Antibody variants against a MORN repeat protein

The starting design is an antibody Fv modelled against a MORN repeat variant from Actinomycetes, with both its heavy chain (HC) and light chain (LC) resting on the target's strands and loops. Nothing was measured in a lab: structures and outcomes alike are computed predictions.

Target sequence: MRVNIEDTDEDYNGILHEGVPYTGEVVEIGREGNLISSYHYYSGVADGPYSEWYGKDRPYKQGTIKFGLLIGVNRQWHPNGQLAMEAEYDDMGRQLYRREWDENGVLTHEHVA

Starting design: VH: EVTLKESGPALVKPTQTLTLTCTFSGFSLLYSTIRVGWIRQPPGKALEWLANIGRNDKKDYNPSLKNRLTISKDTSKNQVVLTMTNMDPVDTATYYCARADIGSFEVWGQGTMVTVSS VL: DIQMTQSPSSLSASVGDRVTITCLASEDISGYLAWYQQKPGKAPKLLIYAADALDSGVPSRFSGSGSGTDYTLTISSLQPEDFATYYCQQGKSDVWTFGGGTKVEIK

Modelled complex:
Amino acid sequence: MRVNIEDTDEDYNGILHEGVPYTGEVVEIGREGNLISSYHYYSGVADGPYSEWYGKDRPYKQGTIKFGLLIGVNRQWHPNGQLAMEAEYDDMGRQLYRREWDENGVLTHEHVA
Amino acid sequence: EVTLKESGPALVKPTQTLTLTCTFSGFSLLYSTIRVGWIRQPPGKALEWLANIGRNDKKDYNPSLKNRLTISKDTSKNQVVLTMTNMDPVDTATYYCARADIGSFEVWGQGTMVTVSS
Amino acid sequence: DIQMTQSPSSLSASVGDRVTITCLASEDISGYLAWYQQKPGKAPKLLIYAADALDSGVPSRFSGSGSGTDYTLTISSLQPEDFATYYCQQGKSDVWTFGGGTKVEIK
């Protein structure tokens, strides 16, 4: 189930749709009808895949959240489409590694736990 | 449709505090990438960025003006407020608010002219 | 602060001319570069974001290029409605900065 963020509210219980803590996908639609963000929720709390884009269709961020914690592989891209960051988290949200690249694809930072 | 409109006084005396309100519609500051910013332009001069405010009350200011600027938001009214203290005639400018996405200002208000004069 | 040096500050051109405007950043901005058009008495309008992506409704005669510190806006064949002032802007850091502008005038 998908709702636009403009049709939601927020309180101390998290994100609401029609007064109820929302379970499902919440999207932001840009001026041109494109997705600019997509987040998944369970009972109002971020849980599941997320994506964000630069403008029309260039990815900015992607990954997975489990009850507010980053899990699995999370990525971020430069505006030109080159991978800028990749980090992987275990099921407890602990970072296993993090790598960063410049816009030419050259590794600039690496940390392995 | 995304719109923004600036409101505030057209005339301010030197040393007074300027308060400008940006009223927006068609979007929410709940988005992780969306911000509202303020930009000014003295007559015949270049654009100068003043401040941005985002979702988690993250505020960023032009460092040369940081001690004079305060940005805040009222999400229930879809408003962002900028205050600028100790106004001087050199602060005479058109003041714009704008919706920002990642790294750029996508939609601008029409601007409001503020004159600082005795 | 990341300083943006825009050149030229003004130019005169005829309809049909190819126009090139450059913007130099004082440090790497990794493609976080926007271009704006401003006509007298009007608010600026976004032309290009992410260095080379055209905003919706912007004619294809506008193009952006560059990486690192060096960026260019090109108008391949100048039209009467393109006489305006153009600004670049970096949005990589938390502190955003504009270039000084380039006024494009009728020759």

Numbering runs sequentially along each chain, and residues without an HC or LC label belong to the target. In CDR-H1, HC L30, Y31, T33 and I34 cover target I5, E28, I36 and E52. HC I102 and LC Y32 meet a patch of rings formed by Y54, Y60 and P79, while LC D52 and LC D55 form salt bridges with R58 and R31. Each step is made on the best design so far, called the reference, and compared with it.

Does LC A53Y, replacing an alanine that grazes R58, make a better or a worse binder? A worse one, by prediction. The variant has no reliable placement, so contacts cannot explain the loss, though a bulky ring may fit poorly here.

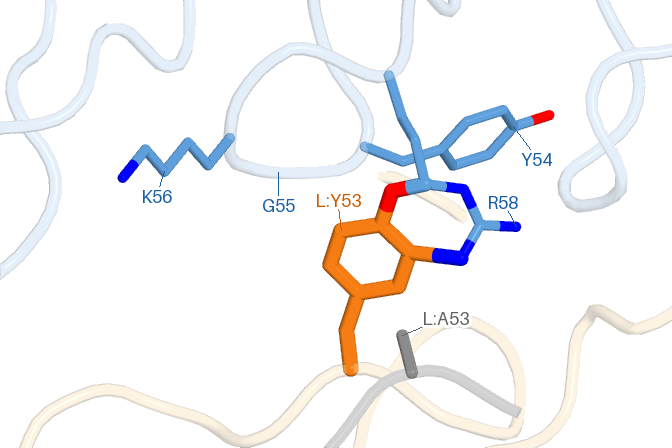
LC A53Y near target Y54, G55, K56 and R58, with the old side chain gray, the new one orange and target residues blue. Each close-up shows one of several predicted models, with close polar atoms joined by dashes; some don't hold up in repeat predictions, and the text doesn't count them.

HC Y31 lies against I5, E28 and I36, LC S30 skims H78, P79 and E103, and LC Y32 rests on Y54 and P79, hydrogen-bonding to the former. Is HC Y31S + LC S30Y + LC Y32W enhancing, neutral or detrimental? Detrimental to predicted affinity. The complex is uncertain, and no single mutation can be blamed.

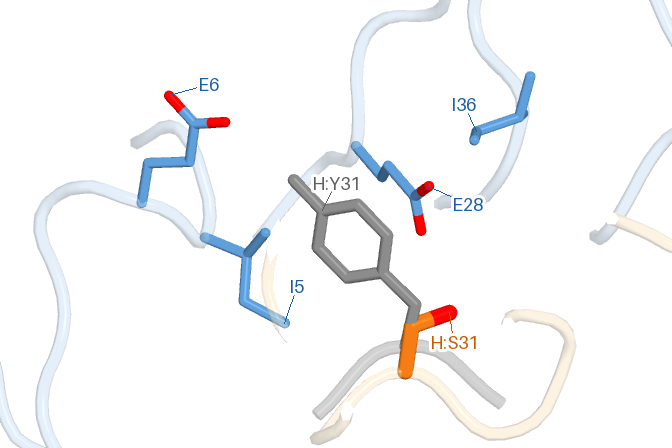
HC Y31S, laid onto the earlier design's pose, with target I5, E6, E28 and I36.

HC I102, in CDR-H3, sits against Y54 and Y60. How does HC I102L look for binding? Poor: predicted binding deteriorates, with no dependable pose to inspect. Leucine is just as large but branches farther out, so shape may matter here.

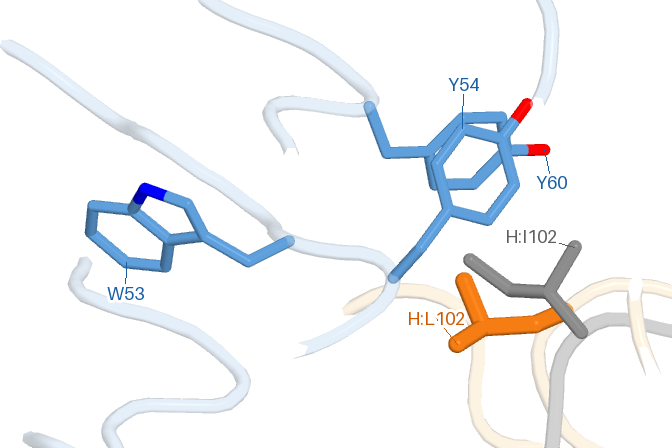
HC I102L beside target W53, Y54 and Y60.

HC E106 hydrogen-bonds through its backbone to R31, and LC Y32 meets Y54 and P79. Is the binder better or worse with HC E106D + LC Y32W? It is expected to be worse. Its position is too unsure to show whether the shorter acid or the larger ring is responsible.

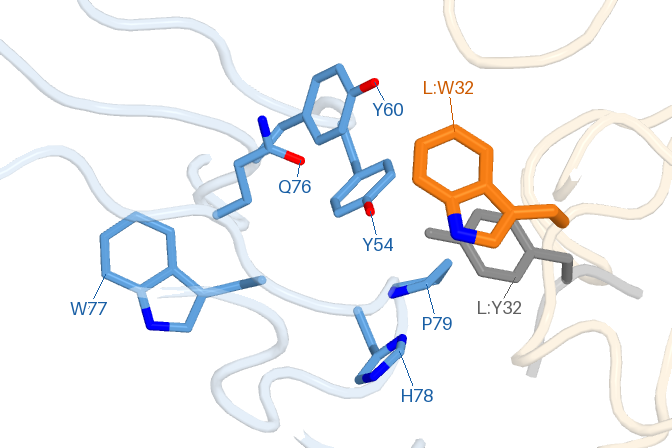
LC Y32W among target Y54, Y60, W77 and P79.

HC V107 brushes R31, LC S30 skims H78, P79 and E103, and LC A53 grazes R58. How should HC V107D + LC S30R + LC A53D be classed? As detrimental to computed affinity. No trustworthy pose emerges, which suggests that placing opposite charges near each other is not enough.

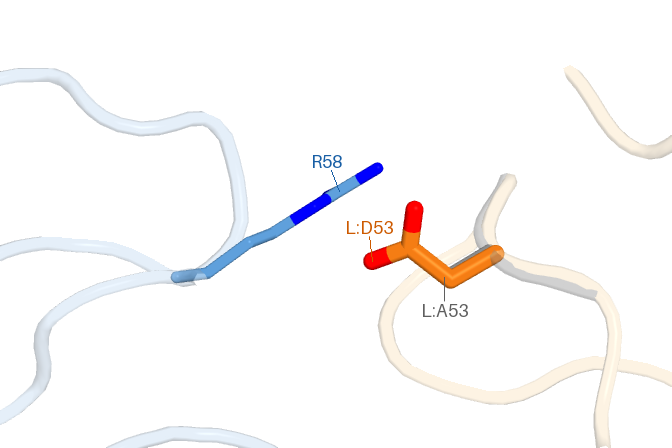
LC A53D, laid onto the earlier design's pose, beside target R58.

HC S104 has no lasting target contact, while LC Y32 hydrogen-bonds to Y54 and leans on it and P79. How does HC S104R + LC Y32F look? Very promising: predicted binding improves greatly, and this becomes the reference. HC R104 hydrogen-bonds to the Y54 backbone, and LC F32 keeps the ring packing without the hydroxyl. Elsewhere, HC R55 gains a salt bridge with E10 and LC Y49 loses its bond to the K56 backbone. Arginine's reach may anchor CDR-H3, though this step alone cannot divide the credit.

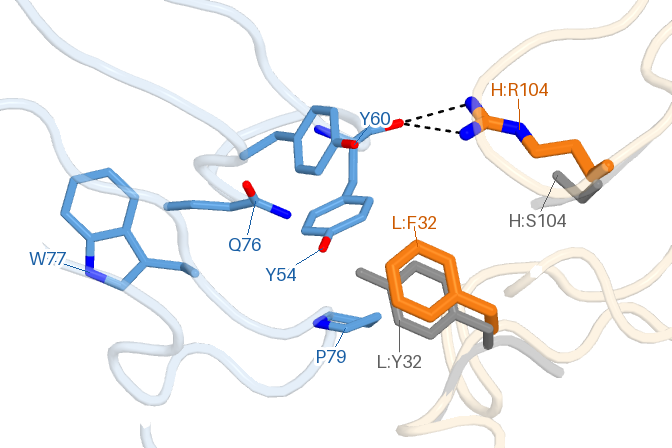
LC Y32F and HC S104R with target Y54, Y60 and P79.

With HC I102 still against Y54 and Y60, does HC I102L make this reference better or worse? Worse, the prediction says. Leucine touches both tyrosines, but the bridge from HC R55 to E10 disappears. Two losses on different backgrounds suggest that isoleucine's shape seats the loop better.

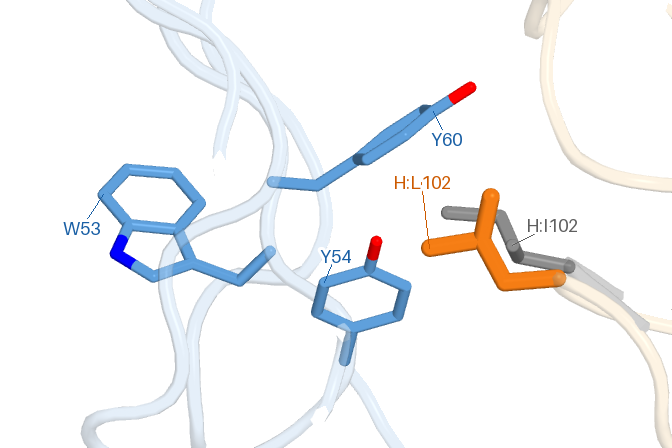
HC I102L with target W53, Y54 and Y60.

Is HC R104A, which removes the side chain bonded to the Y54 backbone, enhancing, neutral or detrimental? Strongly detrimental to modelled affinity, and the binder can no longer be placed with confidence. This isolates the arginine as important, probably because alanine has neither its length nor its hydrogen-bond donors.

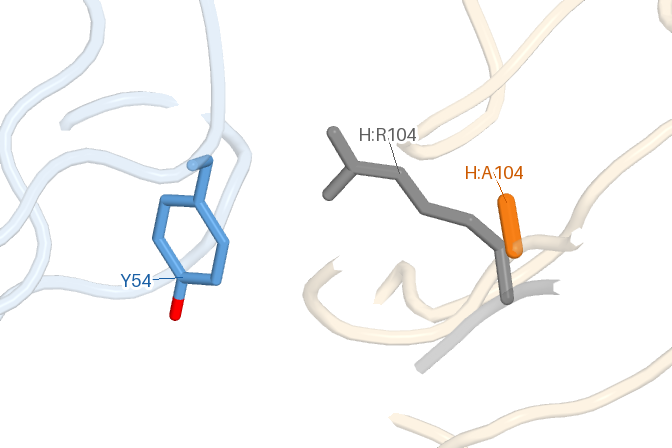
HC R104A beside target Y54.

HC Y31 now touches I5, E6, E28 and I36 and hydrogen-bonds to E6, LC G31 just reaches P79 and E103, and LC G91 has no regular partner. What is the outlook for HC Y31S + LC G31Y + LC G91N? Poor, with weaker binding expected. HC S31 hydrogen-bonds to E28, LC Y31 covers P79, N80 and E103, and LC N91 stays unengaged. E103 trades its bond with LC G68 for one with LC S30. The new contacts may not repay the lost ring packing, but the cause is not isolated.

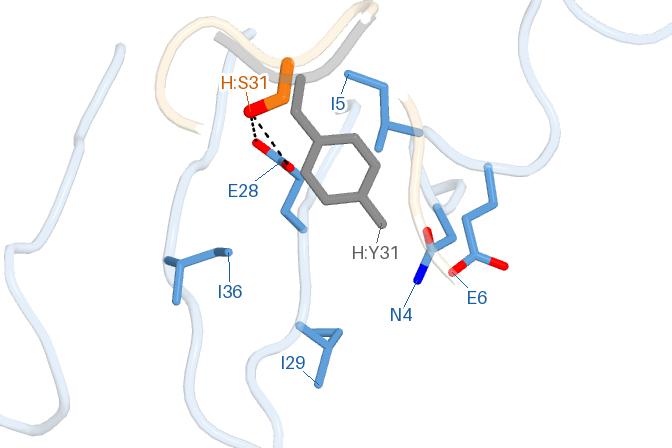
HC Y31S among target I5, E6, E28 and I36.

HC T33 rests against the strand residue E52. Does HC T33R give a better or a worse binder? A far better one by prediction, and it becomes the reference. The arginine forms a salt bridge with E52, lies along I36 and hydrogen-bonds to the backbones of I36 and W53. HC Y31 shifts from E28 toward D9 and E10, and HC R55 loses its bridge. The likely advantage is that one long, positive side chain satisfies both an acid and backbone carbonyls beyond threonine's reach.

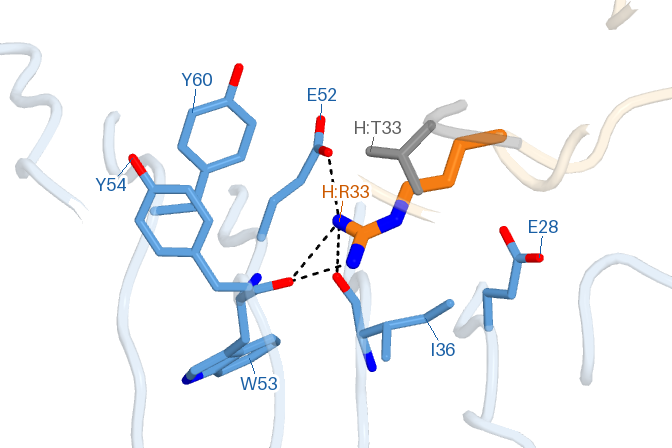
HC T33R with target E28, I36, E52 and W53.

HC Y31 now lies on I5, D9 and E10, HC S32 hydrogen-bonds to E28, and LC F32 meets Y54 and P79. Which way does HC Y31S + HC S32R + LC F32W move affinity? It enhances predicted affinity, and all three are carried forward. HC S31 takes over the E28 bond, HC R32 lies against Y39 and hydrogen-bonds to Y41, and LC W32 extends its packing to Y60. Nearby, HC S28 bonds to E6 and HC L30 settles on I5 and D9. HC S31 and LC W32 both appeared in losing variants, so their value may depend on the residues around them.

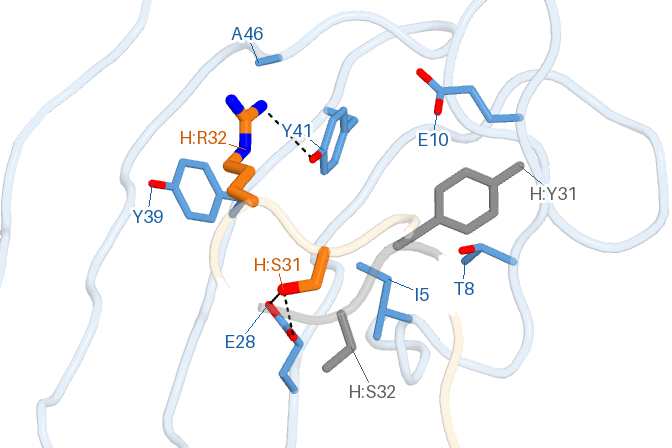
HC Y31S and HC S32R with target I5, E28, Y39 and Y41.

Is the binder better or worse with HC S31V + HC R32N, which replaces the hydrogen-bond partners of E28 and Y41? Much worse, as computed. Valine touches I5 and E28 but has no hydroxyl to offer the acid, and asparagine only brushes I5, E28 and Y39. HC L30 also leaves I5 and D9, so CDR-H1 has probably loosened.

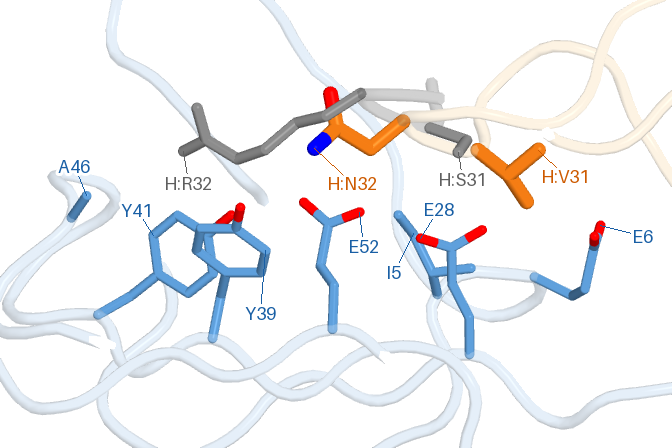
HC R32N and HC S31V with target I5, E28, Y39 and Y41.

HC S28 hydrogen-bonds to E6 through backbone and side chain, and HC R55 again bridges to E10 in this reference. How does HC S28K + HC R55Y look? Unremarkable: predicted binding is about the same, so the reference stays. Lysine keeps the backbone bond and reaches the backbones of E6 and T8, while tyrosine touches and hydrogen-bonds to E10. The new polar contacts seem to offset the old.

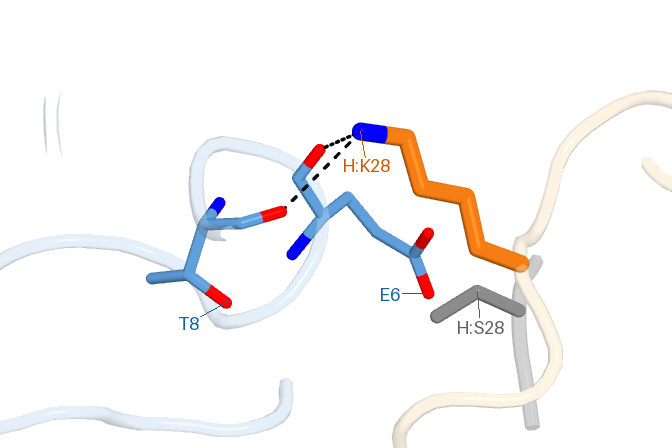
HC S28K beside target E6 and T8.

HC R55 pairs with E10, LC W32 covers Y54, Y60 and P79, and LC K92 has no consistent contact. Is HC R55W + LC W32R + LC K92R enhancing, neutral or detrimental? Highly detrimental to expected affinity. HC W55 hydrogen-bonds to E10, LC R32 holds only a hydrogen bond to Y54, and LC R92 finds no partner. HC S28 and HC R32 lose their bonds to E6 and Y41. Lost aromatic packing is a plausible cause, though the other mutations may contribute.

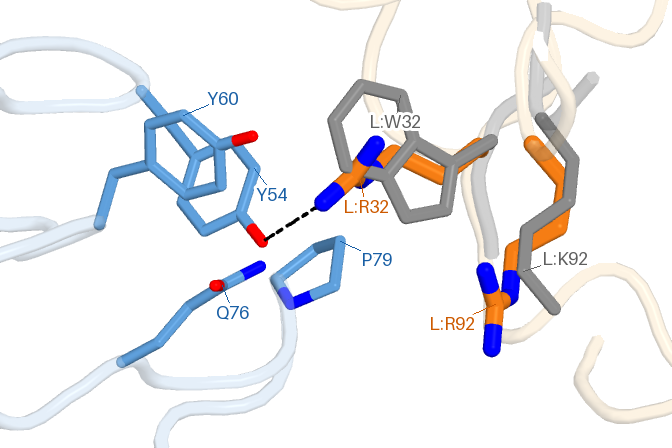
LC W32R and LC K92R with target Y54, Y60, Q76 and P79.

HC V36 makes no stable target contact, HC R55 bridges to E10, and LC G31 skims P79 and E103. How does HC V36P + HC R55W + LC G31Q fare? Poorly: modelled binding weakens. Glutamine rests on P79, but neither proline nor tryptophan engages the target, and HC S28 and HC R32 again lose their hydrogen bonds. Both variants with HC W55 share those losses, hinting that its bulk disturbs CDR-H1, although proline could also strain the backbone.

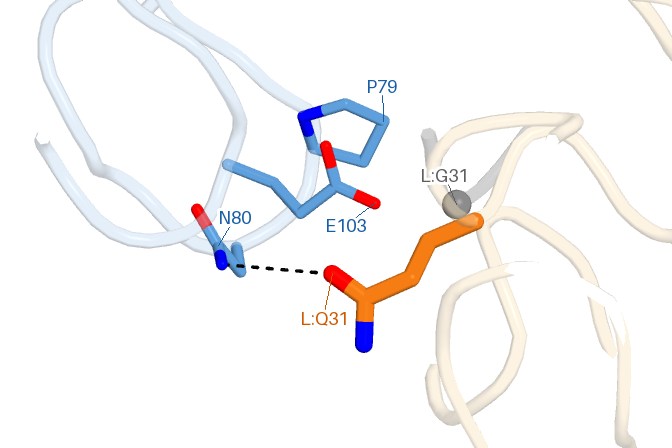
LC G31Q beside target P79, N80 and E103.

The best design overall carries HC Y31S + HC S32R + HC T33R + HC S104R + LC Y32W. It has a confidently modelled interface and is predicted to bind far better than the start.

Its sequence: VH: EVTLKESGPALVKPTQTLTLTCTFSGFSLLSRRIRVGWIRQPPGKALEWLANIGRNDKKDYNPSLKNRLTISKDTSKNQVVLTMTNMDPVDTATYYCARADIGRFEVWGQGTMVTVSS VL: DIQMTQSPSSLSASVGDRVTITCLASEDISGWLAWYQQKPGKAPKLLIYAADALDSGVPSRFSGSGSGTDYTLTISSLQPEDFATYYCQQGKSDVWTFGGGTKVEIK

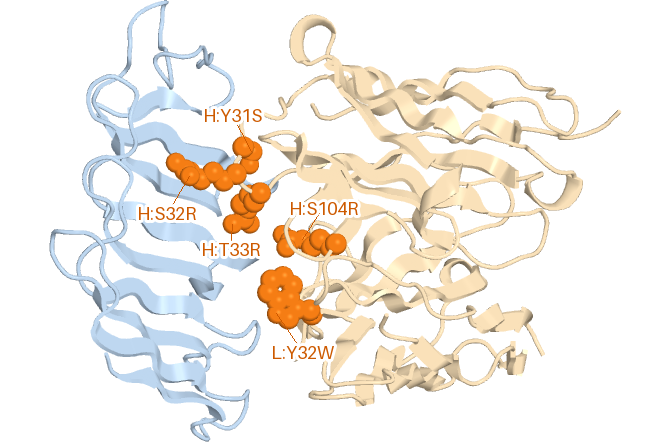
The whole final complex, with the target pale blue, the binder pale orange and side chains that differ from the start as orange spheres.

What does this target want from a binder? The predictions most clearly favor arginine at HC 33, reaching E52 and the backbones of I36 and W53, and at HC 104, reaching the Y54 backbone. Over Y54, Y60 and P79 they favor isoleucine at HC 102 and, on evidence from combined mutations, an aromatic ring at LC 32. Combined mutations also support serine at HC 31 for E28 and arginine at HC 32 for Y39 and Y41. HC 28 and HC 55 appear to tolerate replacements that preserve hydrogen bonds to E6 and E10.

The predictions argue against leucine at HC 102, alanine at HC 104 and tyrosine at LC 53. Less directly, they disfavor valine and asparagine at HC 31 and HC 32, tryptophan at HC 55, and giving up the ring at LC 32 for a charge.